The target is a DUF5615 domain-containing protein from Bacteroidota.

Target sequence: MVLADEGLNGKIVAGLRKQNIEVTWILEEAPGISDKEVIEYAKSSNQILITEDKDFGEWVFAHKVEEVTIVFLRYEKDDYAKIFDFLLKLIKSLLKAGKSSQHEFITINKNKVRRRFI

Starting minibinder sequence: SKIEDFELELKKLGGDYYLLKIVYLIEGESRYKTLLLRVLAKSADNATFEVVEHTGKESPSDIIERNLEMIKLFLKVAKNN

Folding the sequences together gives this model.
Amino acid sequence: MVLADEGLNGKIVAGLRKQNIEVTWILEEAPGISDKEVIEYAKSSNQILITEDKDFGEWVFAHKVEEVTIVFLRYEKDDYAKIFDFLLKLIKSLLKAGKSSQHEFITINKNKVRRRFI
Amino acid sequence: SKIEDFELELKKLGGDYYLLKIVYLIEGESRYKTLLLRVLAKSADNATFEVVEHTGKESPSDIIERNLEMIKLFLKVAKNN
């Protein structure tokens, strides 16, 4: 299962759902909660968190967040289709690996991926 | 050896050539791998390529195998004008 933060592009949420990926969206479930609360939601539900919020990413690295996998999307509107296709393949791979795999912070854009294993 | 951090970036150079940069941190030590790729075939669903040149003595085959799907995806989405 995947958790989308409140500000995630709704096209991404809809696209993942069309591909039969179960998505919990903070905009639908718990609007207005803090970044810390979103992380705790993801941890307690064992969900992969997806966000494109740059400030959230800086907070996560600064506070050395643990025991949650987060995918950070960095893209321009012209690159939406490319980023969605990569995100979909990445999410399927992460879900297949299961909960026993090591947690990661993953940043992706149109030509670059960074994975930090935590 | 445990990988602590990993970065992979693909840059188009011109024609069929791409530069693949890989940076990883193992036991506190940063290591770099730079590969020159030439795309052999490309379609909507796939890309094949060869490694023309790479830095260092060690073969890049393991890193390529581990990241093959990502490399192919980046090659597919890169603009080839």

All structures and effects on binding described here are computed predictions, not measurements.

Round 1 changes the binder's Asp5 to Tyr and Glu7 to Leu, and one would expect this variant to bind far more weakly than the starting design. Both positions lie on the binder's first strand. Asp5 forms a salt bridge with the target's Arg114, while Glu7 rests against that arginine and pairs with the target's Lys112. The variant cannot be placed reliably on the target. Losing two acids opposite basic residues is a plausible cause, though the mutations cannot be judged separately.

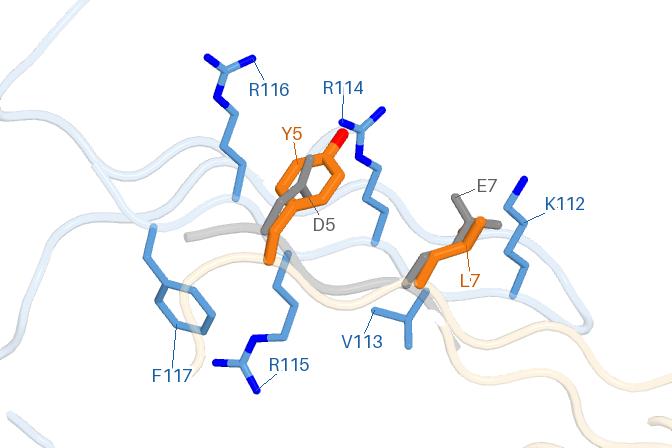
Asp5 to Tyr and Glu7 to Leu are overlaid near the target's Lys112, Arg114 and Arg116, with old side chains gray, new ones orange and target residues blue. Throughout, dashed lines are the polar contacts of just the one model drawn; the discussion ignores those that don't recur across predictions.

Round 2 changes Phe74 to Met in the binder's helix, which likely wins on binding against the starting design by a wide margin. Phe74 touches the target's Phe86 and the stretch from Lys110 to Val113; methionine keeps only Phe86, Lys112 and Val113. Elsewhere, the binder's Arg66 gains a hydrogen bond to the target's Arg115. A flexible hydrophobic chain may fit here better than a rigid ring, even while touching fewer residues. Met74 is carried forward.

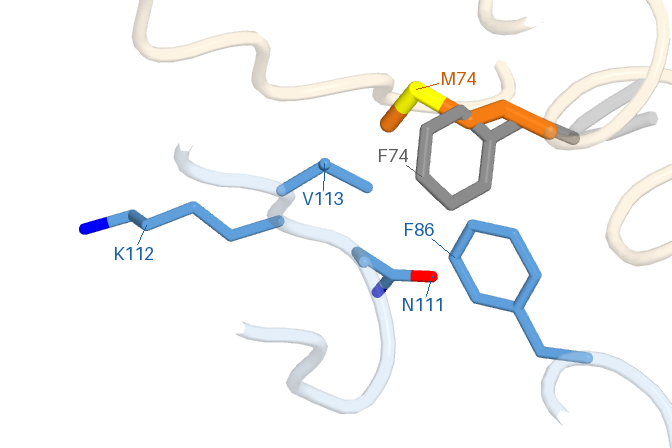
Phe74 to Met is overlaid beside the target's Phe86, Asn111, Lys112 and Val113.

Round 3 tries Phe6 to Arg, and next to the best design so far, the variant is predicted to bind far worse. This strand position keeps its backbone hydrogen bond with the target's Arg115 but loses its contact with the target's Phe117. The binder's Arg66 and Asn67 also lose their hydrogen bonds to Arg115. Trading a nonpolar group for a positive charge beside a target arginine probably accounts for the cost.

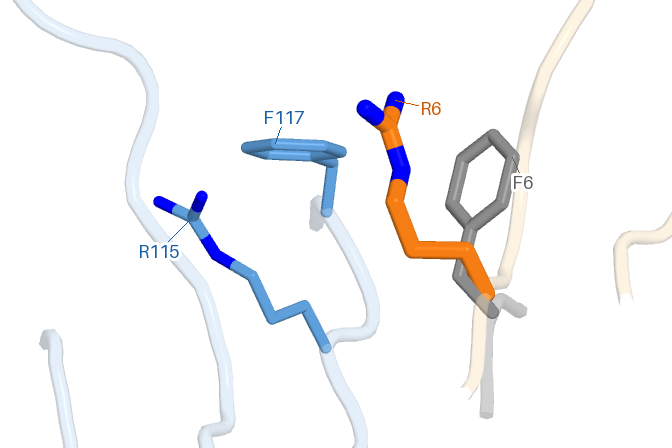
Phe6 to Arg is shown with the target's Arg115 and Phe117.

Round 4 changes Leu73 to Ile, and in the modelled complex this variant binds more favorably than the best design so far. From the binder's helix, leucine touches the target's Lys89 and Leu90, and isoleucine adds Phe86. Nearby, the binder's Met70 reaches the target's Leu90, and its Val77 and Asn80 gain contacts with the target's Asp85. Branching closer to the backbone seems to help the two helices fit together. Ile73 is kept alongside Met74.

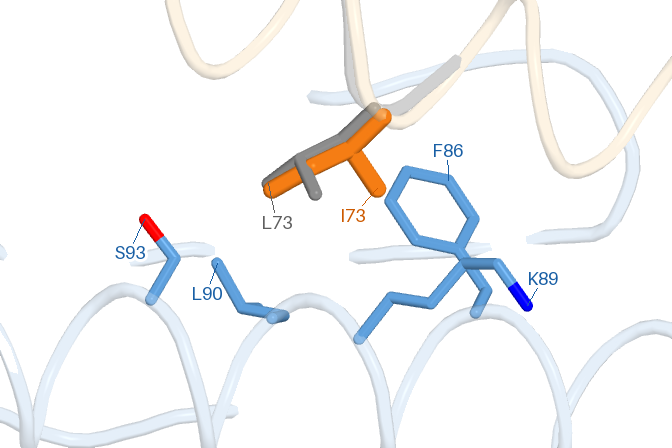
Leu73 to Ile is shown with the target's Phe86, Lys89, Leu90 and Ser93.

In round 5, should the binder carry Glu4 to Val and Ile73 to Trp, its predicted affinity falls far below that of the best design so far. Position 4 retains its backbone hydrogen bond with the target's Phe117. Trp73 still meets the target's Phe86 and Lys89 but loses Leu90, and the binder's Lys76 ends up near the like charge of Lys89. The bulky ring may disturb the fit between helices, although Val4 could share the blame.

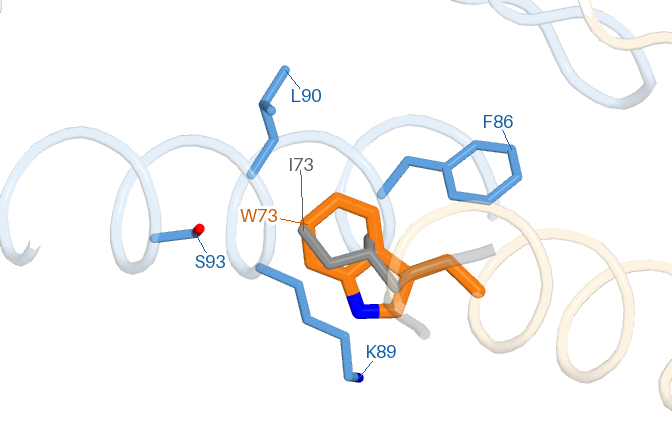
Ile73 to Trp appears beside the target's Phe86, Lys89, Leu90 and Ser93.

Round 6 tries Leu10 to Ser, and the computed outcome is a complex far less stable than with the best design so far. This strand residue's backbone hydrogen bond with the target's Asn111 survives, but the binder shifts, and its Asp5 switches salt-bridge partners from the target's Arg116 to Arg114. Leucine's hydrophobic side chain may help hold the strand in position in a way that small, polar serine cannot.

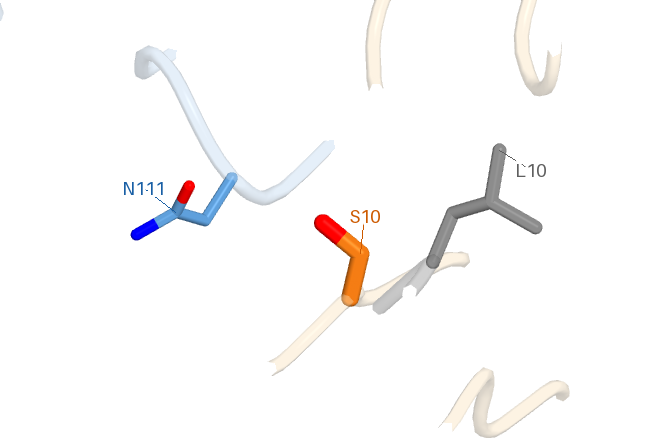
Leu10 to Ser is shown next to the target's Asn111.

Round 7 changes Met74 to Gly, and one would expect much weaker binding than with the best design so far. Methionine lies against the target's Phe86 and Val113, and without it no dependable bound arrangement emerges. Glycine offers no side chain to cover these nonpolar residues and also tends to destabilize helices, so either effect could contribute.

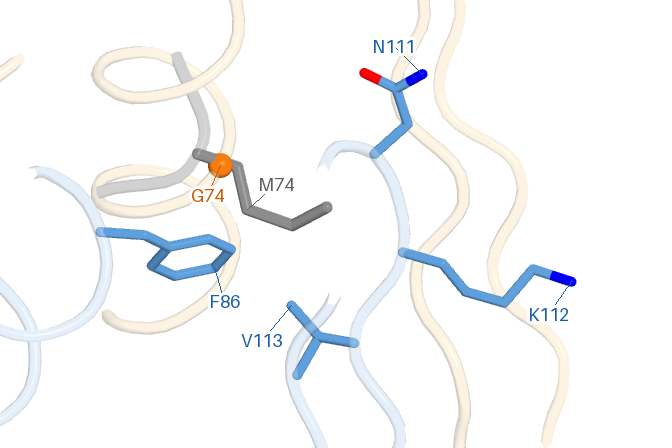
Met74 to Gly is overlaid near the target's Phe86, Asn111, Lys112 and Val113.

Round 8 pairs Asp5 to Pro with Glu7 to Asp, which likely loses heavily on binding against the best design so far. Beforehand, Asp5 forms a salt bridge with the target's Arg116, and Glu7 with the target's Lys112; afterward, the binder's placement is uncertain. Proline removes a charge and suits strands poorly, while aspartate keeps its charge but has a shorter reach. Either could be responsible.

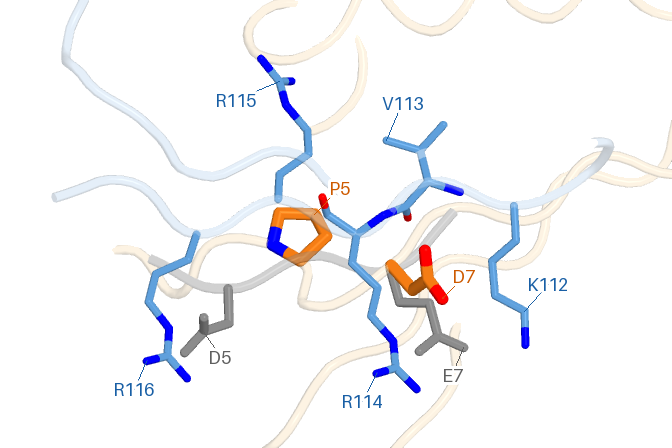
Asp5 to Pro and Glu7 to Asp are overlaid along the target's Lys112 through Arg116.

Round 9 introduces Val77 to Leu and Asn81 to Trp, and next to the best design so far, the variant is predicted to bind about equally well. In the helix, position 77 keeps the target's Asp85 and Phe86 and exchanges Lys82 for Lys89. At the binder's tail, position 81 gives up the target's Lys82 and a hydrogen bond to Asp85, resting on Asn111 instead. Gains and losses may cancel, and neither mutation is kept.

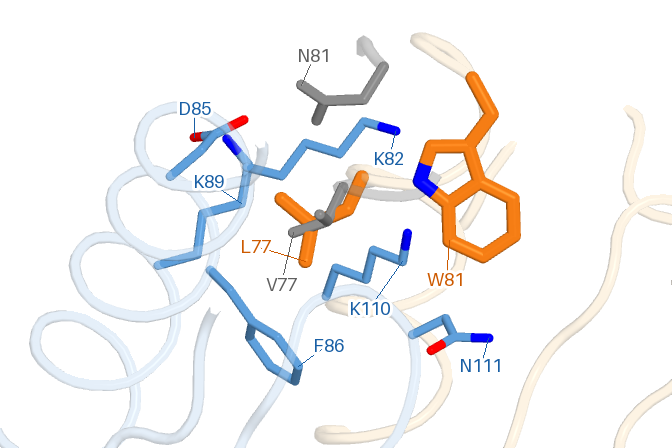
Val77 to Leu and Asn81 to Trp appear with the target's Lys82, Asp85, Phe86, Lys89 and Asn111.

Round 10 tries Phe6 to Pro, and in the modelling this variant binds far less favorably than the best design so far. Phe6 touches the target's Phe117 and pairs backbone to backbone with its Arg115, whereas the proline variant finds no convincing position. Proline lacks the amide hydrogen used in strand pairing, so it probably disrupts the join between the binder's strand and the target's.

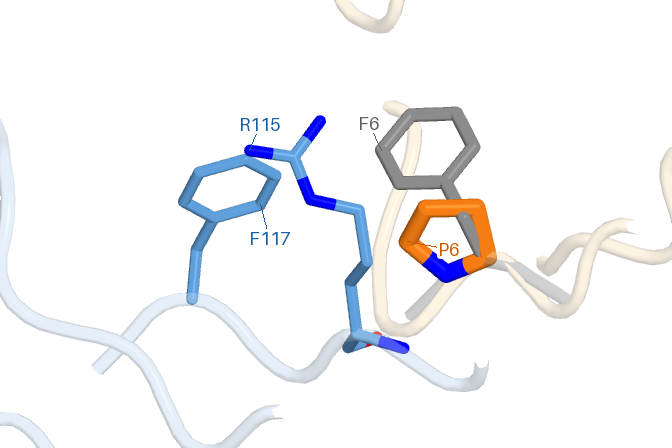
Phe6 to Pro is overlaid beside the target's Arg115 and Phe117.

In round 11, should the binder carry Leu10 to Phe, its affinity is expected to fall below that of the best design so far. The backbone hydrogen bond with the target's Asn111 remains, and the contacts do not explain the loss. Since it is milder than with serine, the position may prefer a hydrophobic side chain, with leucine's shape fitting better than a ring.

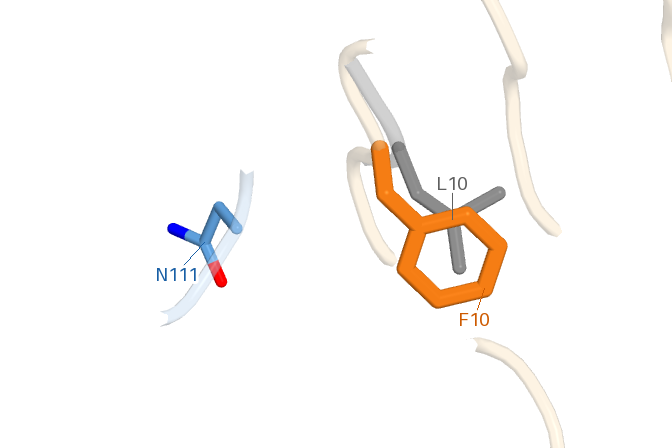
Leu10 to Phe is shown next to the target's Asn111.

Round 12 changes Met74 to Val, which is predicted to destabilize the complex greatly relative to the best design so far. Where methionine reaches the target's Phe86 and Val113, valine yields no trustworthy arrangement to inspect. Read together with phenylalanine and glycine, this suggests that hydrophobicity alone is insufficient, and that the site favors a long chain that can bend.

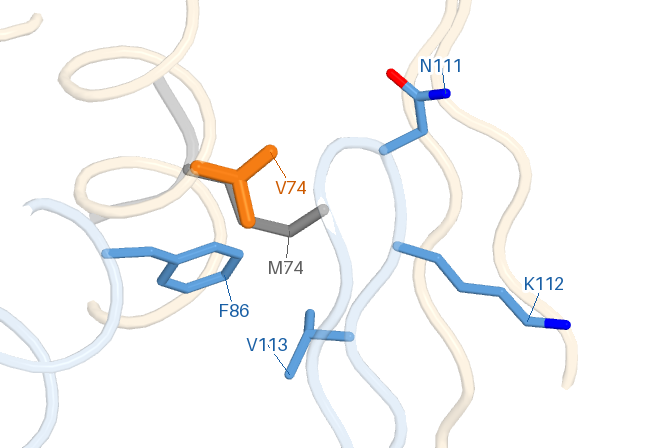
Met74 to Val appears with the target's Phe86, Asn111, Lys112 and Val113.

Round 13 combines Glu4 to Lys with Phe6 to Val, and one would expect tighter binding than with the best design so far. Both positions keep their backbone hydrogen bonds, but Val6 leans on the target's Arg115 where Phe6 touches Phe117. The binder's Asp5 moves its salt bridge from the target's Arg116 to Arg114, its Leu8 meets the target's Val113, and its Glu69 bonds to the target's Ser93. The binder's Arg66 and Asn67 release Arg115. Compact, strand-favoring valine may seat the strand better, but its effect cannot be separated from that of Lys4. Both mutations are carried forward.

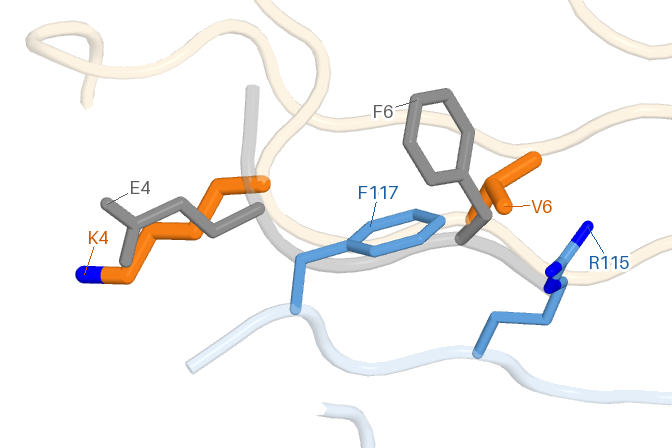
Glu4 to Lys and Phe6 to Val are shown with the target's Arg115 and Phe117.

Round 14 tries Val6 to Trp with Ile73 to Gln, and against the best design so far, the pair likely loses on binding by a large margin. Trp6 keeps the backbone bond but rests on the target's Phe117 instead of Arg115. Gln73 gains a hydrogen bond to the target's Ser93 while losing Phe86, and the binder's Glu69 loses its own bond to that serine. Added bulk on the strand and lost nonpolar contact on the helix are both plausible causes.

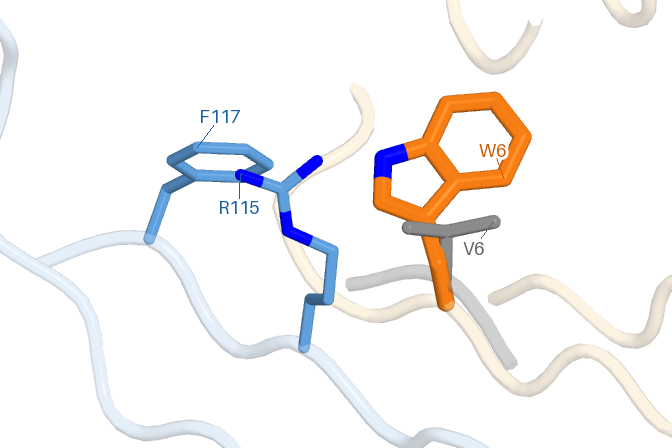
Val6 to Trp appears beside the target's Arg115 and Phe117.

Round 15 introduces Leu10 to Glu and Ile73 to Thr, and next to the best design so far, the variant is computed to bind far worse. Leu10 pairs with the backbone of the target's Asn111, and Ile73 covers the target's Phe86 and Lys89, but the variant's contacts are too uncertain to read. Both mutations make a hydrophobic position more polar, which may weaken the strand's support, the helix's packing or both.

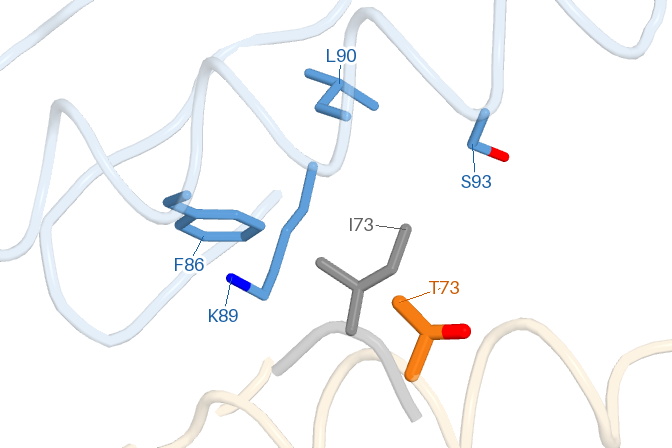
Ile73 to Thr is overlaid near the target's Phe86, Lys89, Leu90 and Ser93.

Round 16 changes Glu9 to Ile, and in the modelled complex the variant binds about as favorably as the best design so far. Either side chain lies against the target's Lys112. Glu9 makes no salt bridge with that lysine, which may be why its charge appears dispensable. The mutation is not kept.

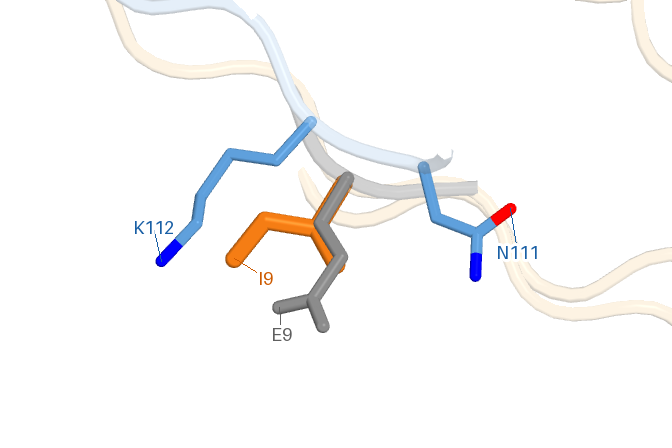
Glu9 to Ile is shown with the target's Asn111 and Lys112.

In round 17, should the binder carry Val6 to His, its predicted affinity drops far below that of the best design so far. The backbone bond holds, but the side chain trades the target's Arg115 for Phe117. As in round 14, the binder's Glu7 loses contact with the target's Arg114, and its Glu69 with the target's Ser93. This single mutation suggests that a polar ring at position 6 can unsettle contacts well beyond its own.

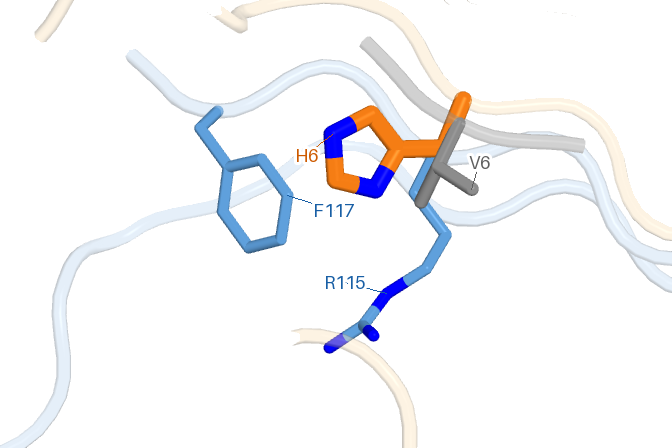
Val6 to His appears beside the target's Arg115 and Phe117.

Round 18 pairs Ile3 to Thr with Tyr32 to Phe, and the computed outcome is a much less stable complex than with the best design so far. Both sit in binder loops. Position 3 only grazes the target's Phe117 before and after, while position 32 loses a marginal contact with the target's Arg114. These small changes do not explain so large a loss. The effect may be indirect, since the binder's Asp5 and Glu7 both lose contacts with Arg114.

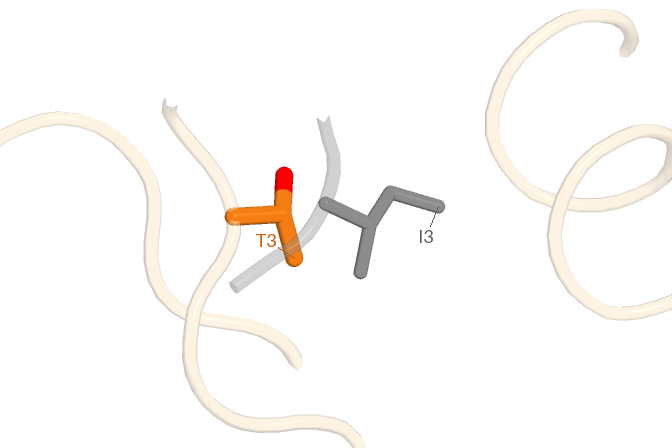
Ile3 to Thr is shown with no target residue near enough to be drawn.

The best design overall comes from round 13 and carries Glu4 to Lys, Phe6 to Val, Leu73 to Ile and Phe74 to Met. It is predicted to bind far better than the starting design, and its interface is modelled with confidence.

Final sequence: SKIKDVELELKKLGGDYYLLKIVYLIEGESRYKTLLLRVLAKSADNATFEVVEHTGKESPSDIIERNLEMIKIMLKVAKNN

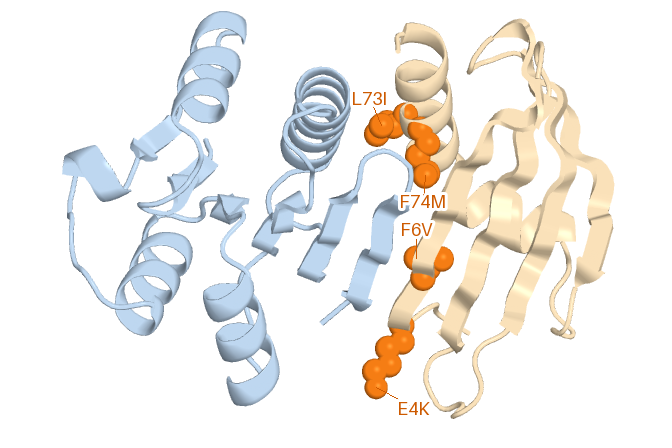
The whole final complex shows the target in pale blue and the binder in pale orange, with side chains that differ from the start as orange spheres.

The predictions favor a binder that meets this target with both a strand and a helix. Binder positions 4, 6, 8 and 10 pair with the backbone of the target's Phe117, Arg115, Val113 and Asn111. Between them, Asp5 and Glu7 offer negative charges to the target's Arg114 and Lys112, although the two acids are only ever tested together. Position 6 does best with compact, nonpolar valine, in company with Lys4. Position 10 favors leucine, while position 9 accepts glutamate or isoleucine.

On the helix, the predictions favor nonpolar side chains at binder positions 70, 73, 74 and 77 around the target's Phe86, with the clearest support for flexible methionine at 74 and isoleucine at 73. Polar residues flank this patch and form hydrogen bonds with the target's Ser93 and Asp85. The predictions argue against proline in the pairing strand, arginine or histidine at 6, serine or phenylalanine at 10, and short or aromatic residues at 74. With less certainty, because the mutations come in pairs, they also disfavor bulky or polar residues at 73 and changing the loop residues Ile3 and Tyr32 together.